# A nanobody against a bacterial DUF2283 domain-containing protein

The target is a DUF2283 domain-containing protein from bacteria.

Target sequence: MVYALWDTRTTNLVAAYDTEKEALELVLHGIERNGPRDTDTLVLEVEDEDGELVFTVQGQALAELARKRLRETRIAG

Starting nanobody, numbered sequentially along the chain: QVQLQESGGGLVQAGGSLRLSCAASGSIGNNGKMTWYRQAPGKQREWVATMYTETLIRYASSVEGRFTLSRDNAKNTVYLQMNSLKPEDTAVYYCNLDLFRSDYWGQGTQVTVSS

Here is the predicted structure of the unmutated complex.
Amino acid sequence: MVYALWDTRTTNLVAAYDTEKEALELVLHGIERNGPRDTDTLVLEVEDEDGELVFTVQGQALAELARKRLRETRIAG
Amino acid sequence: QVQLQESGGGLVQAGGSLRLSCAASGSIGNNGKMTWYRQAPGKQREWVATMYTETLIRYASSVEGRFTLSRDNAKNTVYLQMNSLKPEDTAVYYCNLDLFRSDYWGQGTQVTVSS
Repeated sequence: MVYALWDTRTTNLVAAYDTEKEALELVLHGIERNGPRDTDTLVLEVEDEDGELVFTVQGQALAELARKRLRETRIAG
Repeated sequence: QVQLQESGGGLVQAGGSLRLSCAASGSIGNNGKMTWYRQAPGKQREWVATMYTETLIRYASSVEGRFTLSRDNAKNTVYLQMNSLKPEDTAVYYCNLDLFRSDYWGQGTQVTVSS
């Protein structure tokens, strides 16, 4: 799986990672640094080993996912 | 507007090496997903390699270990280093730049590997 973060305003690939955790940590860092609207122009696209798009989430749904997933990680661990 | 120009193709003996270039013009600050494809006559287009970032690169199993992607950001150019070439690598090689919801293709460059 590849976790790719795109900025829809600039049409740039912001970052890409092998893990969901790395991608969502970047999302949370951006919110912390730039405020709660930082994700308004962000899209997370997840691709399998053949480059096929299998999952996408954006905007506030992406921010909510990042908070939920990393909170779950802290609780589990 | 982004235009892609492939170069570096040619005729090479099996076991030899070539380096393909894909130069982007127009937008200097674009950080898109860069992919090489190849197509031999009468065959379907085949994925070769994708550069997501300089440190996250994926290769097709048929070329892994023999081909290497790299980037020169100052020249806005991505390179495909092809080593240990085989006759089955013979194809037109195309580069593709994916800029979220928009993608751009070069015209292709011919690679011919003789036995």

All structures and binding effects described here are computed rather than measured.

## CDR3 and the target's T10–N12 loop

The L99→R mutant's predicted engagement with the target intensifies. In CDR3, L99 only grazes target W6 and T11, whereas arginine hydrogen-bonds to the backbone of T10 and T11 and to the T11 and N12 side chains. Its reach and multiple donors appear to suit this polar loop. Binder F100 also gains contact with T11, and this mutant becomes the template.

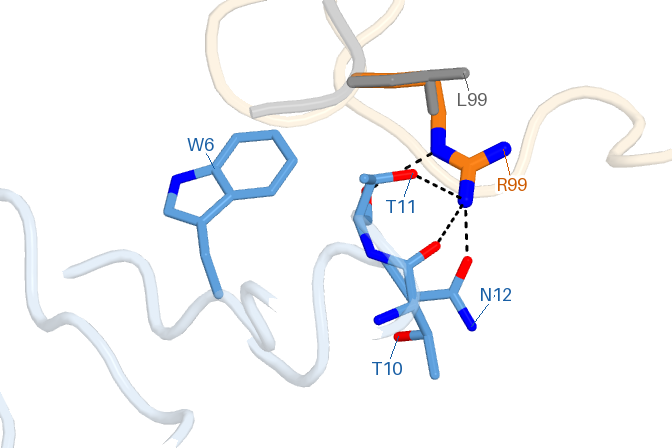
L99→R beside target W6, T10, T11 and N12, with the old side chain gray, the new one orange and target residues blue. The close-ups each come from a single predicted structure, whose polar contacts are dashed; the text goes by what most predictions agree on, which may be fewer bonds.

For N31→D/F100→L, predicted affinity about matches the template's, and the template is kept. In CDR1, D31 preserves the packing on target N12 and the backbone hydrogen bond with L13. In CDR3, leucine loses target V43 but still covers W6, T8 and T11 and gains a backbone bond with T11, which may compensate.

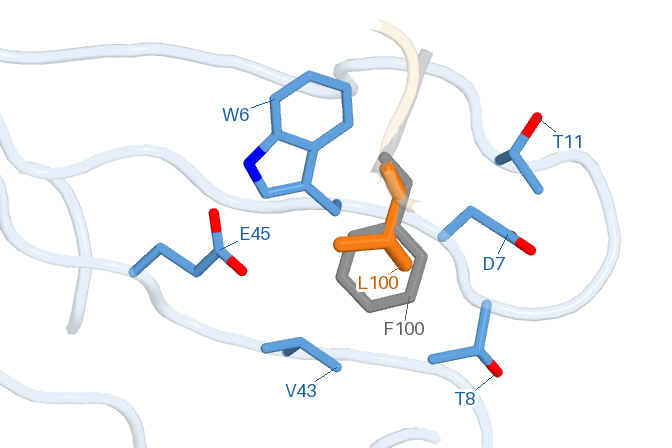
F100→L near target W6, T8, T11 and V43.

## CDR2 and CDR1 around target E47 and L13

The binder carrying Y52→M/R58→L is predicted to underperform the template by far. No reliable bound structure emerges. In CDR2, Y52 normally rests on target V2 and E47 and hydrogen-bonds to E47, while R58 only brushes the target. Losing the tyrosine is the likelier cause.

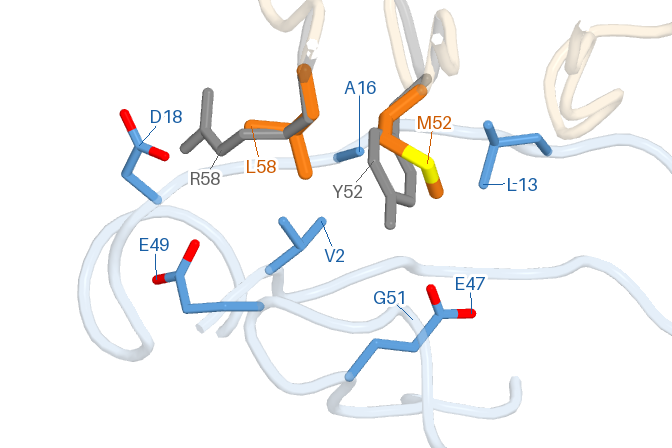
Y52→M/R58→L overlaid on the template's pose, near target V2, D18 and E47.

With N31→T/K33→H/R99→H in place, the target is predicted to be engaged far worse, again without a dependable pose. Histidine is too short to copy either K33's salt bridge to target E47 or R99's loop bonds easily, and is mostly uncharged. The three effects cannot be separated.

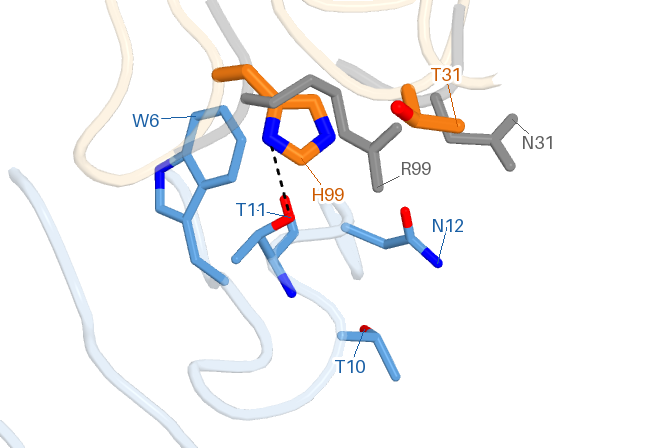
R99→H and N31→T near target T10, T11 and N12.

The N31→G/T53→S mutant's engagement likely remains steady, and the template stands. Glycine loses the packing on target N12 but keeps the bond with L13, which needs only backbone atoms. In CDR2, S53 gives up a faint contact with target A16. Neither original side chain seems essential.

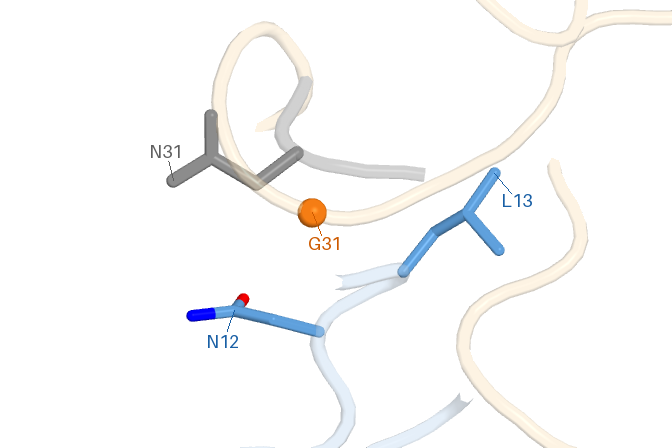
N31→G beside target N12 and L13.

## Position 100 and the surface around target W6

For T53→V/R99→K/F100→T, predicted affinity falls below the template's. V53 settles against target A16, but K99 merely lies on T11 without arginine's hydrogen bonds, and T100 reaches only W6. The CDR3 losses probably outweigh the gain, and suggest that charge alone is insufficient at 99.

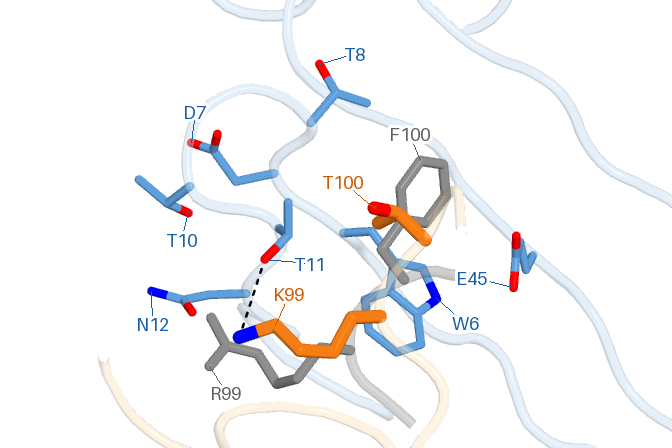
R99→K and F100→T near target W6, T8, T11 and N12.

The binder carrying K33→A/F100→Y is predicted to roughly match the template, which stays. Alanine forfeits the salt bridge to target E47 and most contact with W6. Tyrosine keeps phenylalanine's contacts, adds target E45 and forms a backbone bond with T11, so gains and losses may cancel.

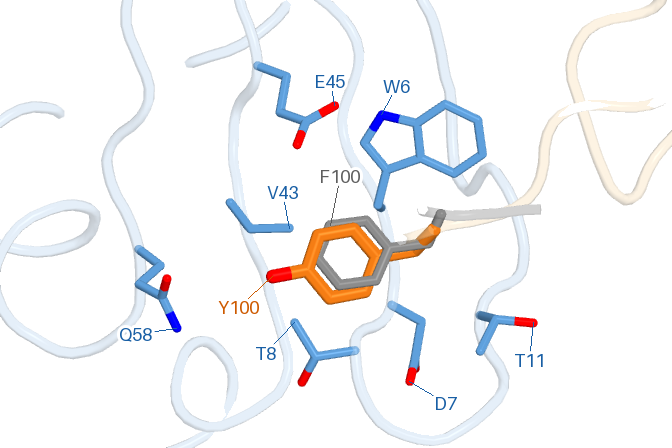
F100→Y near target W6, T11, V43 and E45.

With F100→N alone, the target is predicted to be engaged far worse. Asparagine still meets target W6 and T11 but loses T8 and V43. A small polar amide seems a poor cover for this partly hydrophobic patch.

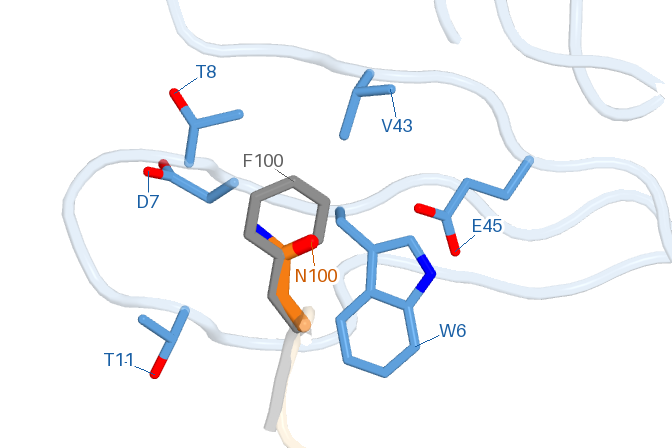
F100→N near target W6, T8, T11 and V43.

The G29→N/F100→Y mutant's engagement likely intensifies. Y100 retains the packing on target W6, T8, T11 and V43 and adds the backbone bond with T11. Position 29, in CDR1, has no lasting target contact before or after. Tyrosine offers the visible explanation, although neither mutation is tested alone. Both pass into the new template.

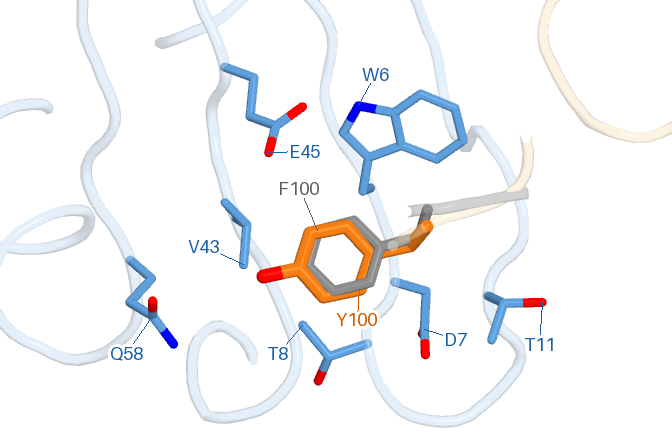
F100→Y near target W6, T8, T11 and V43.

For N31→F/R58→V/Y100→V, predicted affinity drops far below the template's, and no trustworthy complex forms. Valine probably cannot span the patch that Y100 covers. However, a bulky F31 beside target N12 and the removal of R58 from target V2 could also contribute.

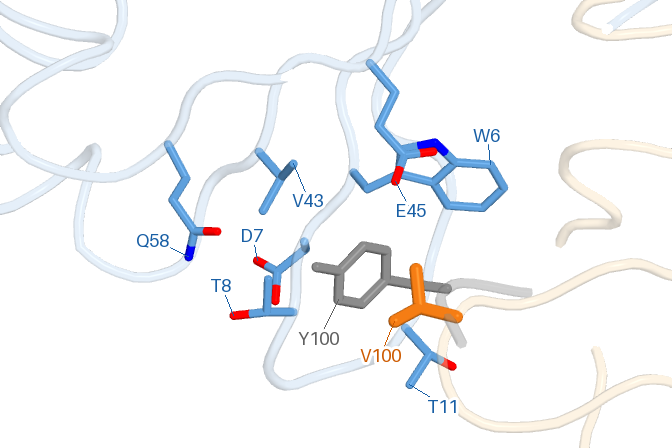
Y100→V overlaid on the template's pose, near target W6, T8, T11 and V43.

## CDR2 and the surface around target V2

The binder carrying L56→H/R99→Q is predicted to underperform the template by a wide margin. In CDR2, H56 keeps leucine's contacts with target V2, A16 and Y17 and adds a hydrogen bond to D18. Q99, however, loses all of arginine's loop bonds, and Y100's backbone bond with target T11 disappears too. Extra packing by binder K33 and Y52 apparently cannot compensate.

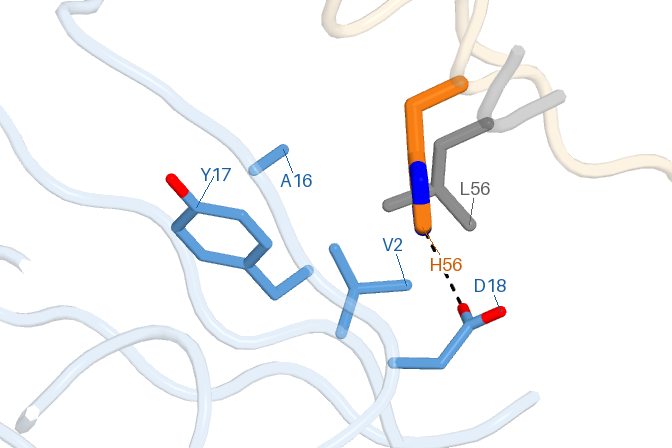
L56→H near target V2, A16, Y17 and D18.

With N31→I/Y52→P/R58→K in place, predicted engagement is far worse and the pose is unresolved. Proline can supply neither Y52's ring against target V2 and A16 nor its bond to E47, and it may distort CDR2. The changes beside target N12 and V2, at 31 and 58, cannot be judged separately.

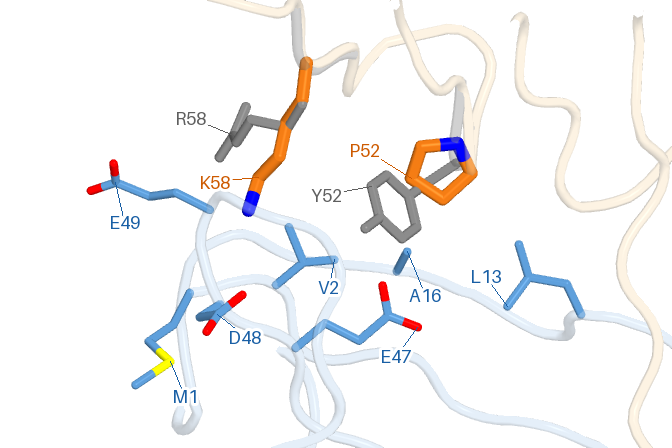
Y52→P/R58→K overlaid on the template's pose, near target V2, A16 and E47.

The Y52→M mutant's engagement likely fades sharply, leaving no credible pose. This single mutation shows the model's dependence on Y52. Methionine is hydrophobic but lacks both the flat ring and the hydroxyl that bonds to target E47; which matters more remains open.

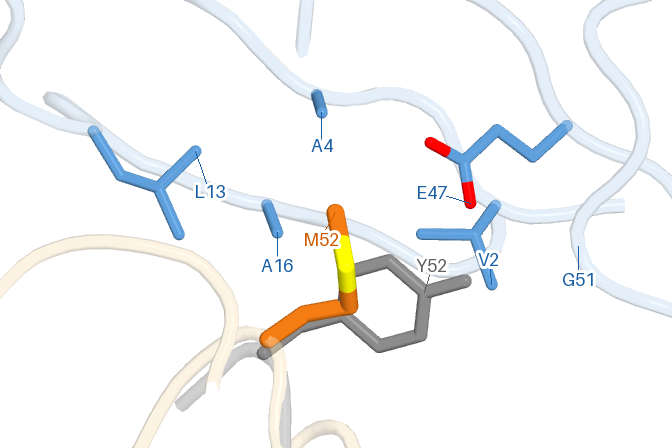
Y52→M overlaid on the template's pose, near target V2, A16 and E47.

For N31→L/Y52→R/L56→G, predicted affinity is far below the template's, with no settled binding mode. Arginine could in principle pair with target E47, but Y52's ring and L56's side chain both vanish from the V2/A16 surface. That is a plausible cause, though L31, beside target N12, may share responsibility.

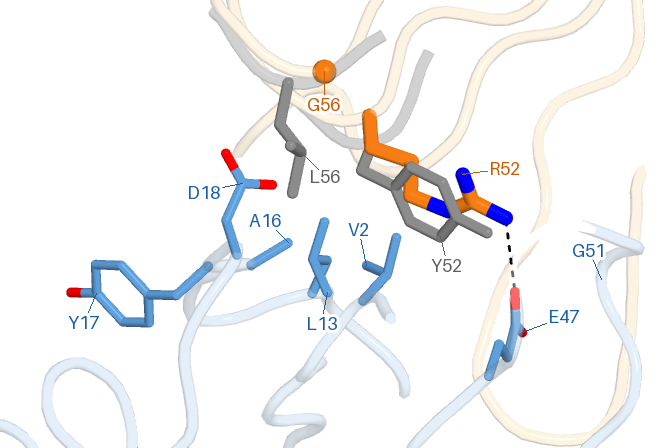
Y52→R and L56→G near target V2, A16, Y17 and E47.

## Positions 33 and 98 opposite target E47

The binder carrying only K33→A is predicted to underperform the template by far and has no reliable pose. Removing the salt bridge to target E47 is the apparent cause. Yet K33→A/F100→Y, which differs only at position 29, was tolerated earlier, a discrepancy the contacts do not explain.

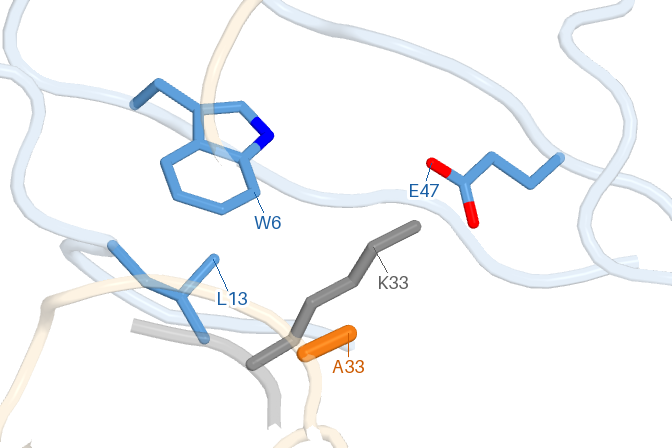
K33→A near target W6, L13 and E47.

With K33→A/T53→S/D98→K in place, the target is predicted to be engaged better than by the template. In CDR3, D98 only skims target W6, whereas K98 lies against it and takes over the salt bridge to E47. Y100 gains target E45, while S53 leaves A16, N31 leaves N12, and R99 loses its bond to the T11 backbone.

Since K33→A alone fares badly, the rescue comes from the other mutations, most plausibly from replacing an acid with a base near E47. All three are carried forward.

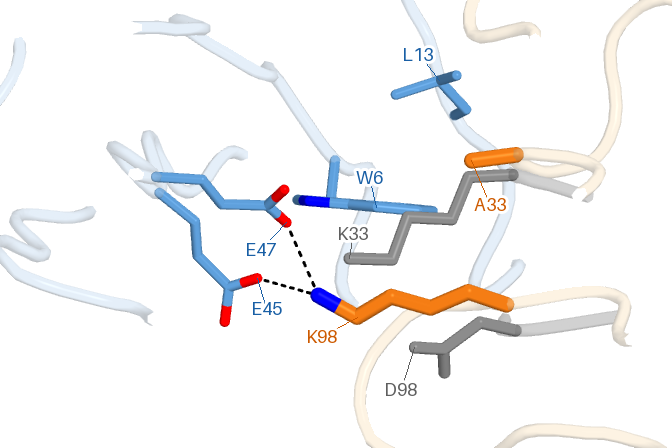
K33→A and D98→K near target W6, E45 and E47.

## Position 56 and target D18

The N30→D/L56→H mutant's engagement likely fades. H56 hydrogen-bonds to target D18 but loses V2, and in CDR1, D30 loses light contacts with target N12 and L13. Binder N31 and Y52 pick up some packing. The new bond may be worth little on an exposed surface, or the added acid may disfavor this acidic target.

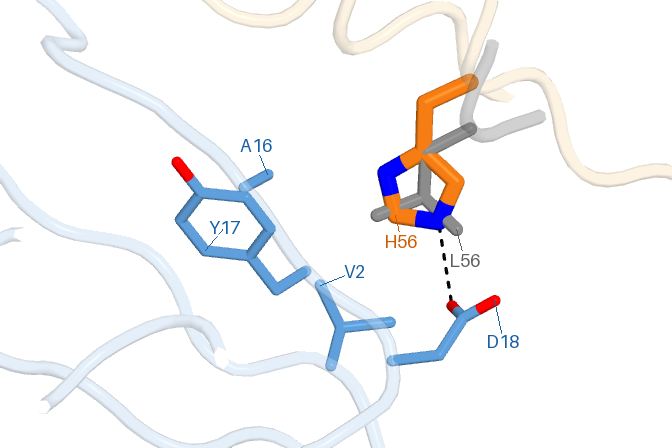
L56→H near target V2, A16, Y17 and D18.

For N30→D/L56→H/R99→Q, predicted affinity falls far below the template's. D30 again stays clear of the target, while H56 keeps target V2 and bonds to D18 and the A16 backbone. Q99 loses the loop bonds, and K98's salt bridge to target E47 is also lost. Only R99→Q separates this mutant from the previous one, so it accounts for the steeper fall.

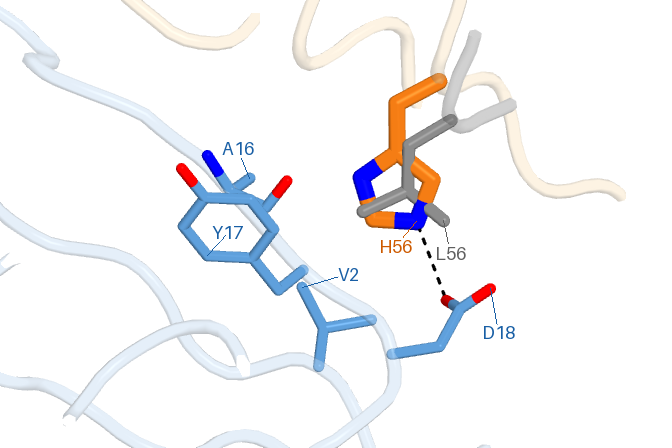
L56→H beside target V2, A16, Y17 and D18.

## What the target wants from a binder

The best design carries G29→N/K33→A/T53→S/D98→K/L99→R/F100→Y. It is predicted to bind far better than the starting nanobody, with moderate confidence in the modelled interface.

Final sequence: QVQLQESGGGLVQAGGSLRLSCAASGSINNNGAMTWYRQAPGKQREWVATMYSETLIRYASSVEGRFTLSRDNAKNTVYLQMNSLKPEDTAVYYCNLKRYRSDYWGQGTQVTVSS

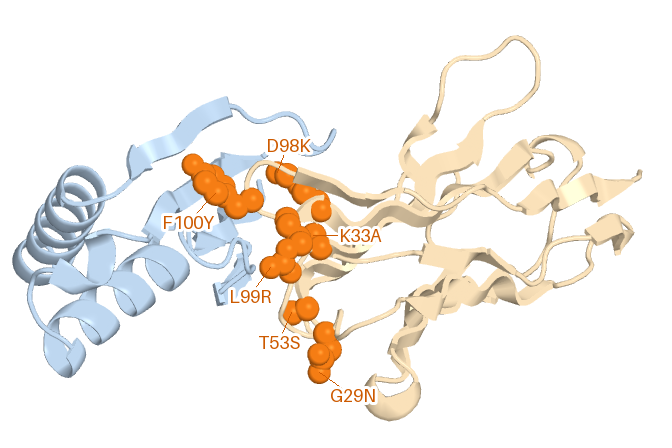
The final complex, with the target pale blue, the binder pale orange and side chains that differ from the start as orange spheres.

The predictions favor arginine at binder position 99, donating hydrogen bonds to the target's T10–N12 loop. Position 100 suits a large hydrophobic or aromatic side chain over target W6, T8 and V43, with tyrosine in the best design. Target E47 is best served by binder Y52 together with a lysine, at 33 or, in the best design, at 98. Binder L56, with Y52, covers target V2 and A16. Position 31 tolerates glycine or aspartate, apparently because its key bond uses the backbone.

The predictions argue against replacing Y52 or R99, putting a small polar residue at 100, or removing K33 without supplying another partner for target E47. They also give no support to histidine at 56, despite its extra hydrogen bond, although it is tested only alongside other mutations.